# Nanobody mutations at a helical surface of GemA

The target was the GemA protein from Hyphomicrobiales, possibly a single domain of it. The site was a largely helical surface bearing aromatic, aliphatic and charged side chains.

Target sequence: MTPKQIALIKVAKRQLGLTDDQYRALLLWAGGVESAKDLDAAGFERVMGYLTRLGFKSDWSKRTFGNRPGMASPKQVDLIRDLWRDYSGADDDAALGRWLERSYGVSSLRFLDAPAAQKAITGLRAMTRRKVARTA

The binder was a 118-residue nanobody, with complementarity-determining regions CDR1, CDR2 and CDR3.

Starting sequence: QVKLEESGGGLVQAGGSLRLSCAASGSTDSINFMGWFRQAPGKEREFVADIFIGNGSTYYADSVKGRFTIYRDNYKNTVYLQMNSLKPEDTAVYYCNALDLDRAAPYWGQGTQVTVSS

Here is the predicted structure of the unmutated complex.
Amino acid sequence: MTPKQIALIKVAKRQLGLTDDQYRALLLWAGGVESAKDLDAAGFERVMGYLTRLGFKSDWSKRTFGNRPGMASPKQVDLIRDLWRDYSGADDDAALGRWLERSYGVSSLRFLDAPAAQKAITGLRAMTRRKVARTA
Amino acid sequence: QVKLEESGGGLVQAGGSLRLSCAASGSTDSINFMGWFRQAPGKEREFVADIFIGNGSTYYADSVKGRFTIYRDNYKNTVYLQMNSLKPEDTAVYYCNALDLDRAAPYWGQGTQVTVSS
Repeated sequence: MTPKQIALIKVAKRQLGLTDDQYRALLLWAGGVESAKDLDAAGFERVMGYLTRLGFKSDWSKRTFGNRPGMASPKQVDLIRDLWRDYSGADDDAALGRWLERSYGVSSLRFLDAPAAQKAITGLRAMTRRKVARTA
Repeated sequence: QVKLEESGGGLVQAGGSLRLSCAASGSTDSINFMGWFRQAPGKEREFVADIFIGNGSTYYADSVKGRFTIYRDNYKNTVYLQMNSLKPEDTAVYYCNALDLDRAAPYWGQGTQVTVSS
């Protein structure tokens, strides 16, 4: 186990609000160990799988899809979601996907390339500006 | 307190099928996961499969992927392990288990013997 992997499990423990007893029970049940540092690679993946199924949001790549050459960057993906929430009033990936399909020809945020992501950012900012101007 | 009762073990020829059942009773409302481990003679207990009660997602050991299927019956509070294409190396005592995080408690059944003859 690397220090980064151990730290990630501890972040998950804190995020999920697990007590020391709950955390130890999970490690014993899933990984067969009493301490995260003793996990092997398969045990680490199994423990992380259980933490994720319990609701841990551990990896910006799951929400931002990670660094993918030519595709929207994690920062662009985050910004688009923020701008959509500001414009629409909801953090709703399905509604965003429908807007992206109508406006930029992509069925979801996952399929947006980097140039199209910049156009979407610019478009969402203009839409929000027009919405604010209309209510003035 | 949770009680787990396994059934469905037995003797089967290689290539055959068995379905194991695990019925949970008692204070089952906070169980997060149910699953199966097995222990062959002279070996450590090993993970087979599990299911997350929240959304039904499943996970399998590589040695059983494509041959075994775990699924749940919400009406009976029962989890099943369908075992197809059985091999002699699948011979083991199969244990149902459950994890209740609210109680910080793993639970284990008494085990059911599965024997696969060549």

The structures were computed, not measured, so every effect on binding is a prediction. Numbering is sequential along each chain and follows no antibody scheme. All mutations were in the binder, and each step was built on and compared with the running best.

## 1. Ile31 to Leu and Pro106 to Ile

Ile31 in CDR1 had no stable target contact, while Pro106 in CDR3 grazed target Trp29. The predicted effect was positive, and both mutations were carried forward. Leu31 made no lasting contact either, but Ile106 lay against target Leu28 and Trp29. Binder Leu99 lost its contact with target Leu26. Fuller hydrophobic coverage by Ile106 plausibly helped, although the mutations were not tested separately.

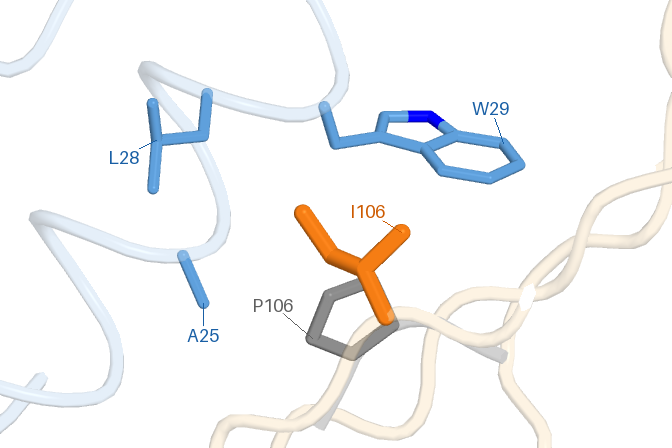
Pro106 to Ile near target Ala25, Leu28 and Trp29, with the old side chain gray, the new one orange and target residues blue. Here and below, any dashes link polar atoms that lie close in one sampled model; the description keeps to bonds found in a majority of the models.

## 2. Phe52 to Pro and Ala104 to Pro

Phe52 in CDR2 rested against target Arg53 and Leu54, and Ala104 in CDR3 against target Asp21 and Gln22. The pair had a negative predicted effect and was dropped. Pro52 only brushed Arg53, whereas Pro104 kept the alanine's partners and added target Ala25. Lost packing at position 52, or backbone constraints from either proline, may have been responsible.

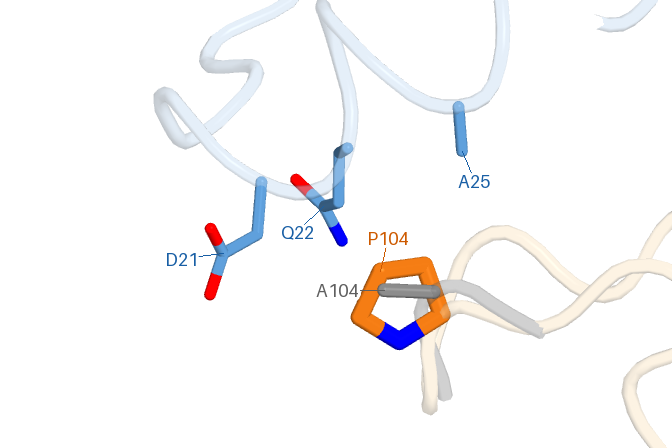
Ala104 to Pro near target Asp21, Gln22 and Ala25, with the old binder laid onto the new pose.

## 3. Gly35 to Trp and Leu101 to Met

Gly35 in CDR1 lightly touched target Trp29. Leu101 in CDR3 contacted target Gln22 and Leu54 and made a backbone hydrogen bond to Gln22. The predicted effect was strongly negative, and neither mutation was kept. The variant could not be placed reliably on the target. A tryptophan may have crowded the space left by glycine, but the methionine could also have contributed.

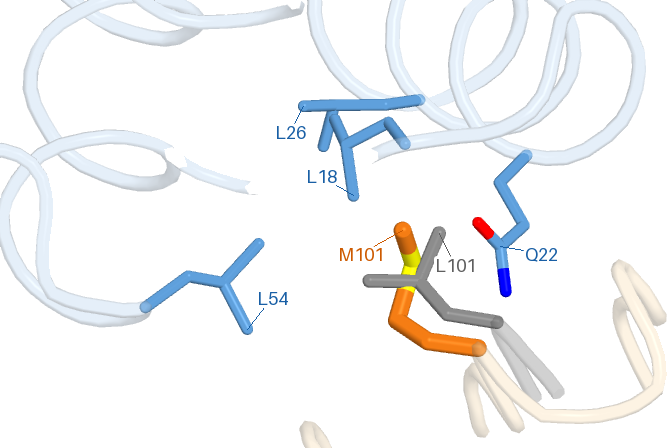
Leu101 to Met near target Leu18, Gln22, Leu26 and Leu54.

## 4. Asp50 to Leu

Binder Asp50 in CDR2 lay against target Tyr50, hydrogen-bonded to it and formed a salt bridge with target Arg53. Replacing it had a large negative predicted effect, leaving the running best unchanged. No dependable binding pose emerged. Leucine is similar in size to aspartate but has no charge or side-chain hydrogen-bond acceptor, so the loss of these polar interactions was the likely cause.

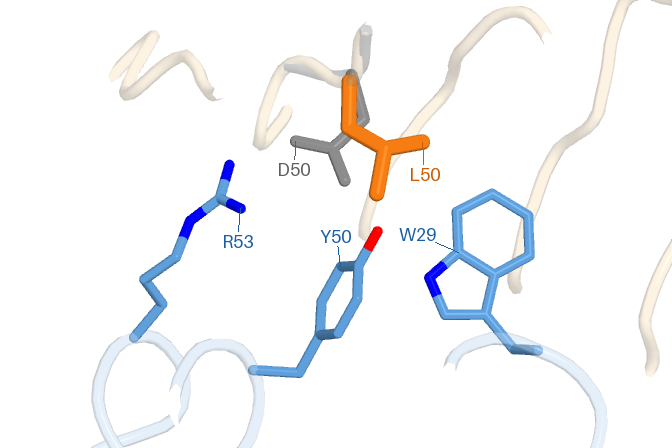
Asp50 to Leu near target Trp29, Tyr50 and Arg53, with the variant laid onto the earlier design's pose.

## 5. Met34 to Val and Phe52 to Leu

Met34 in CDR1 made marginal contact with target Trp29, and Phe52 covered target Arg53 and Leu54. Together the mutations had a positive predicted effect, and this variant became the running best. Val34 had no persistent target contact, and Leu52 touched only Arg53. These reduced contacts did not explain the gain, which could not be assigned to either mutation.

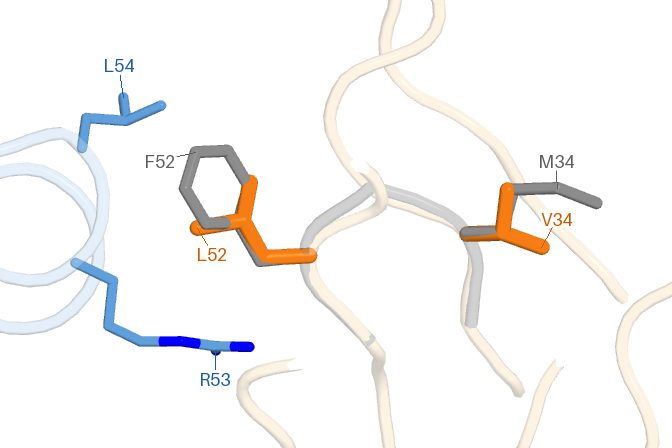
Phe52 to Leu and Met34 to Val, shown with target Arg53 and Leu54 and the old binder laid onto the new pose.

## 6. Phe33 to Tyr

Phe33 in CDR1 sat among target Trp29, Tyr50, Arg53 and Leu54. The predicted effect of adding a hydroxyl was strongly negative, so phenylalanine stayed. Tyr33 kept those partners and hydrogen-bonded to the backbone of Tyr50. Binder Phe47, Leu99 and Ile106 also gained contacts with target Arg46, Leu26 and Ala25, respectively. The added contacts did not account for the decline. Burying a polar group in this largely hydrophobic spot may have cost more than the hydrogen bond returned.

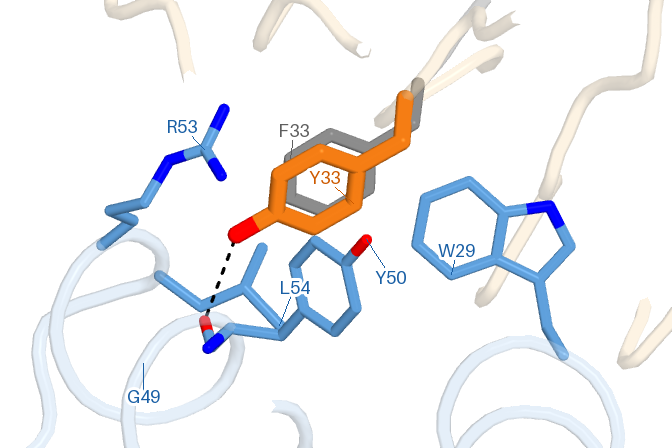
Phe33 to Tyr among target Trp29, Gly49, Tyr50, Arg53 and Leu54.

## 7. Ser57 to Pro

In the running best, Ser57 in CDR2 hydrogen-bonded to target Arg53 through both its backbone and its side chain. Proline produced a large negative predicted effect and was discarded. It preserved the backbone bond and lay against Arg53, but the side-chain bond disappeared. The missing hydroxyl, a more constrained loop, or both probably accounted for the result.

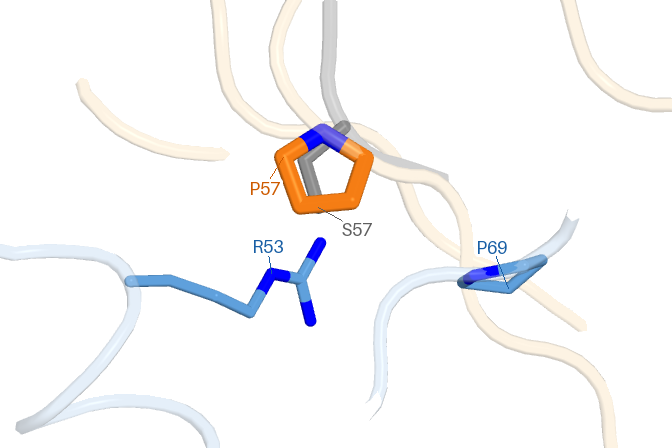
Ser57 to Pro near target Arg53 and Pro69.

## 8. Leu101 to Ile

Leu101 touched target Gln22 and Leu54, with its backbone hydrogen-bonded to Gln22. The predicted effect was neutral, and leucine was retained. Ile101 reproduced these interactions, and binder Asp102 gained a backbone hydrogen bond to Gln22. The position appeared to accept either branched hydrophobic shape, consistent with a backbone bond that both residues could supply.

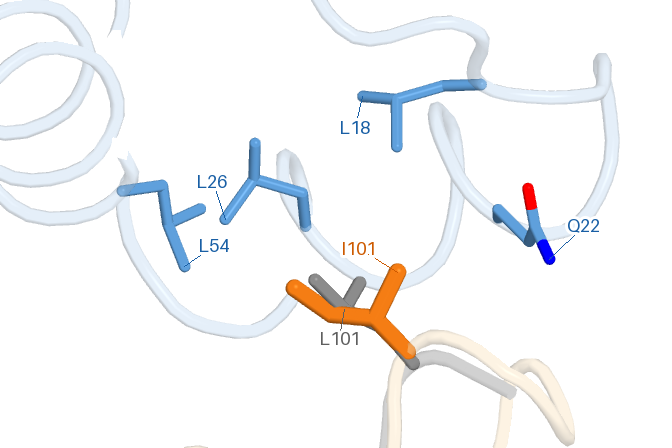
Leu101 to Ile near target Leu18, Gln22, Leu26 and Leu54.

## 9. Asp102 to Phe

Asp102 in CDR3 only skimmed target Gln22. This exchange had a negligible predicted effect and was not adopted. Phe102 made similarly faint contact with Gln22. Tolerance of both an acid and an aromatic ring suggested that this side chain contributed little to the interface.

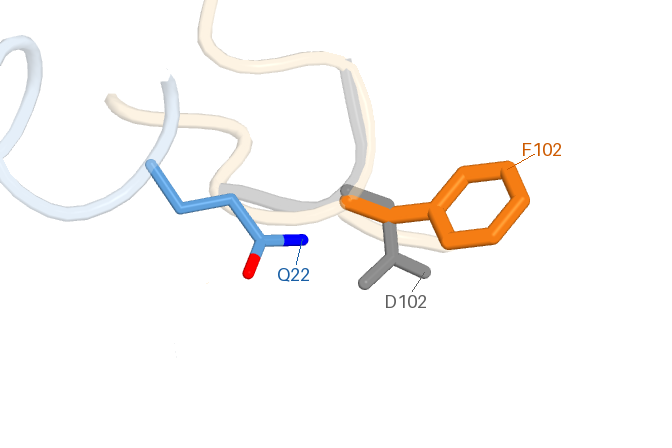
Asp102 to Phe beside target Gln22.

## 10. Asp50 to Ile

Binder Asp50 supplied the hydrogen bond to target Tyr50 and the salt bridge to target Arg53. With isoleucine, the predicted effect was strongly negative, and aspartate remained. As with leucine, the binder found no well-defined position on the target. The shared result for differently branched side chains pointed to the missing carboxylate as the cause.

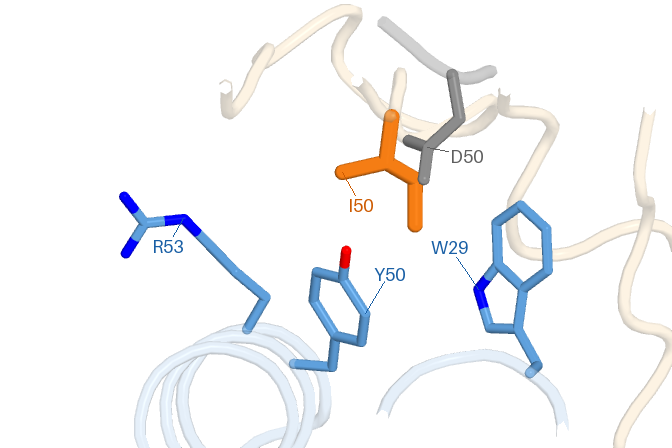
Asp50 to Ile near target Trp29, Tyr50 and Arg53.

## 11. Asp29 to Ser and Leu52 to Tyr

Binder Asp29 in CDR1 had no consistent target contact, and Leu52 leaned on target Arg53. The combined predicted effect was neutral, so the running best stood. Ser29 likewise formed no stable contact, while Tyr52 reached both Arg53 and target Leu54. Restoring the Leu54 contact seemed to offer little, unless the serine masked a benefit.

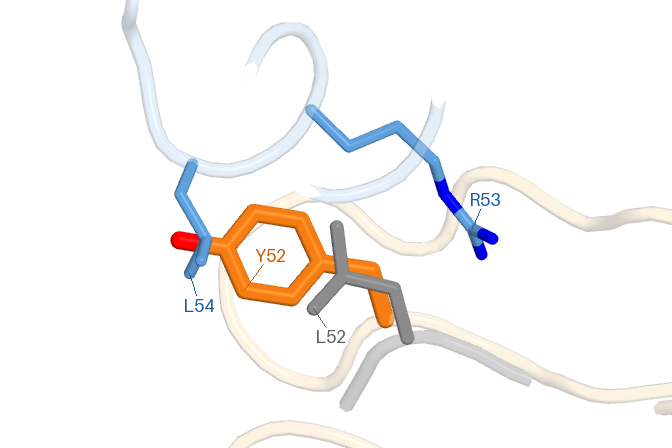
Leu52 to Tyr beside target Arg53 and Leu54.

## 12. Leu99 to Val

Leu99 in CDR3 nestled against target Ala25 and Trp29. Shortening it had a large negative predicted effect, and valine was not kept. Val99 contacted Trp29 alone, and binder Ile106 lost target Leu28. Elsewhere, binder Asn97 and Asp102 gained hydrogen bonds to target Trp29 and Gln22, respectively, and binder Leu101 reached target Leu26. These additions apparently could not offset the poorer hydrophobic fit around Trp29.

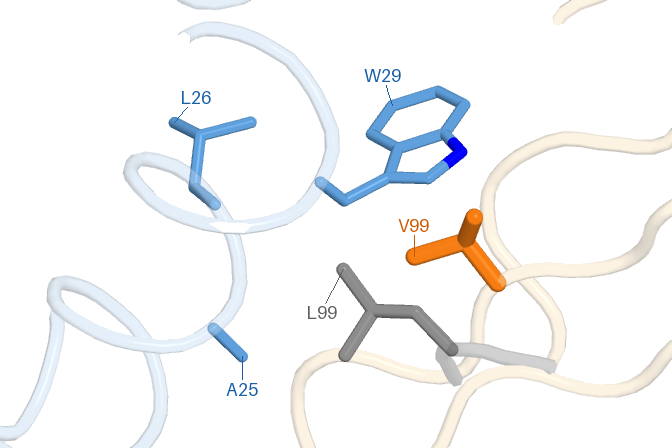
Leu99 to Val near target Ala25, Leu26 and Trp29.

## 13. Tyr59 to Ile and Leu99 to Glu

Tyr59 in CDR2, which initially contacted target Arg46, now only grazed target Arg53. Leu99 lay against target Ala25 and Trp29. A strongly negative predicted effect excluded both mutations. The modeled complex was too uncertain to assign contacts. Placing a charge against a nonpolar patch made Glu99 a plausible cause, but the role of Ile59 remained unresolved.

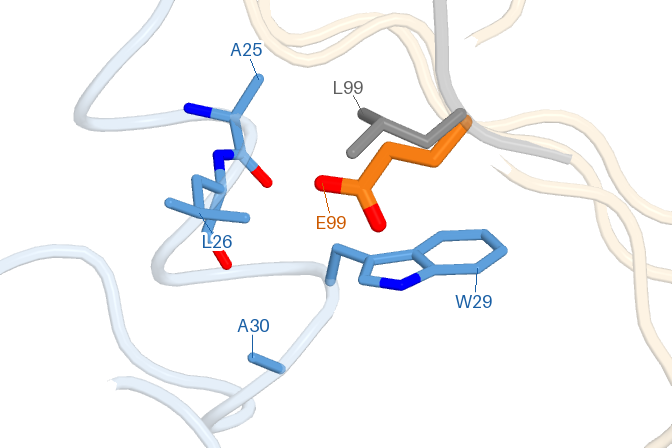
Leu99 to Glu near target Ala25, Leu26, Trp29 and Ala30, with the variant laid onto the earlier design's pose.

## 14. Ala104 to His and Ile106 to Val

In CDR3, Ala104 touched target Asp21, and Ile106 covered target Leu28 and Trp29. The predicted effect was large and negative, and the pair was set aside. His104 contacted Asp21 and target Gln22, while Val106 kept Trp29 but exchanged Leu28 for target Ala25. Crowding by the histidine or the shorter reach of valine could each have contributed.

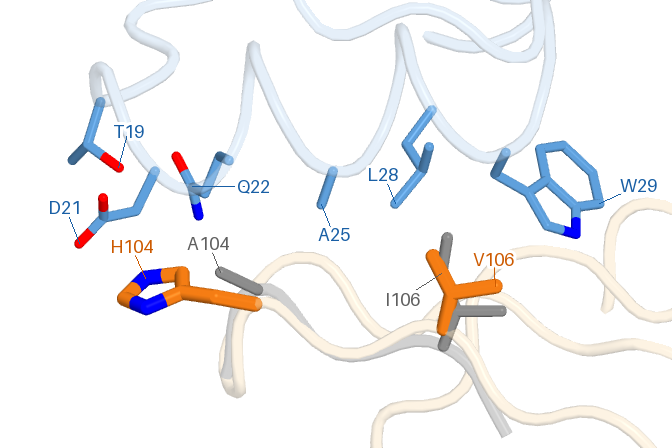
Ala104 to His and Ile106 to Val near target Thr19, Asp21, Gln22, Ala25, Leu28 and Trp29.

## 15. Tyr59 to Leu

Tyr59 still had only a glancing contact with target Arg53. Leucine gave a positive predicted effect and joined the running best. Leu59 settled against target Tyr50, the residue also engaged by binder Phe33 and Asp50. Trading a marginal contact for nonpolar packing against that ring was the likely benefit. Whether the isoleucine of step 13 could have done the same on its own was unknown.

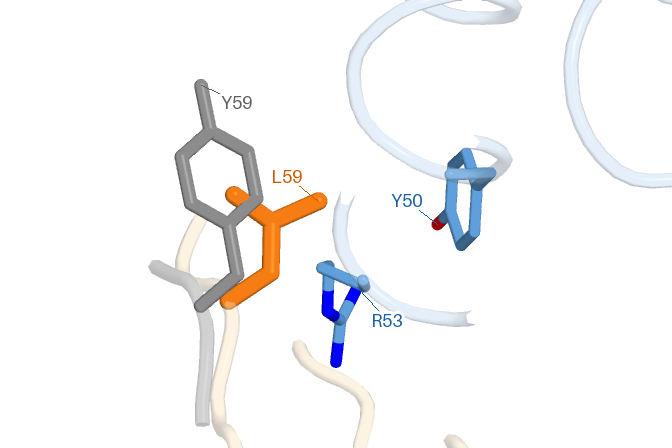
Tyr59 to Leu near target Tyr50 and Arg53.

## 16. Phe33 to Ile and Leu99 to Phe

Phe33 contacted target Trp29, Tyr50, Arg53 and Leu54, while Leu99 contacted target Ala25 and Trp29. This pairing had a strongly negative predicted effect and was not retained. Ile33 kept only Trp29 and Tyr50, while Phe99 extended its contacts to target Leu26 and Tyr50. The binder shifted: its Asp50 and Leu59 no longer rested against Tyr50, and its Asn97 lost Trp29. Redistributing hydrophobic bulk probably disturbed the surrounding fit, though neither mutation was isolated.

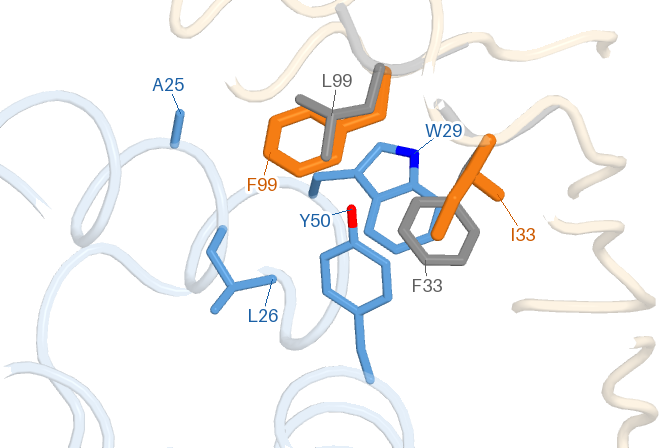
Phe33 to Ile and Leu99 to Phe near target Ala25, Leu26, Trp29 and Tyr50, with the old binder laid onto the new pose.

## Final design and interface requirements

The best design overall came from step 15 and carried Ile31 to Leu, Met34 to Val, Phe52 to Leu, Tyr59 to Leu and Pro106 to Ile. Its predicted binding was far better than that of the starting design, with moderate confidence in the modeled interface.

Final sequence: QVKLEESGGGLVQAGGSLRLSCAASGSTDSLNFVGWFRQAPGKEREFVADILIGNGSTLYADSVKGRFTIYRDNYKNTVYLQMNSLKPEDTAVYYCNALDLDRAAIYWGQGTQVTVSS

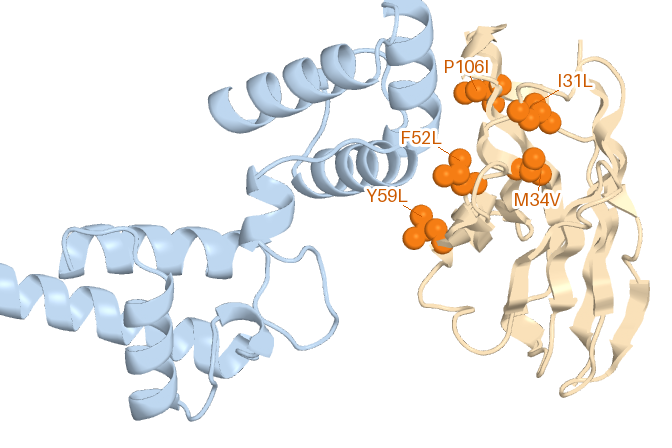
The whole final complex, with the target pale blue, the binder pale orange and side chains that differ from the start as orange spheres.

The predictions favored closely fitted hydrophobic side chains around target Trp29. These were binder Phe33, which also reached target Tyr50, Arg53 and Leu54, and binder Leu99, which also covered target Ala25. Binder Ile106 extended this patch to target Leu28, although its evidence came from paired mutations.

Around target Tyr50 and Arg53, the predictions favored a carboxylate at binder position 50, serine's hydroxyl at 57 and leucine at 59. Binder position 52 accepted leucine or an aromatic ring, 101 accepted leucine or isoleucine, and 102 appeared permissive.

The binder changes to avoid, on these predictions, were a nonpolar residue at 50, an added hydroxyl at 33, proline at 57 and a shorter side chain at 99. Charge or extra bulk at 99, larger residues at 35 or 104, and proline at 52 were also suspect, but were tested only in pairs. Additional contacts brought no reliable predicted gain unless the side chain's size and polarity suited its surroundings.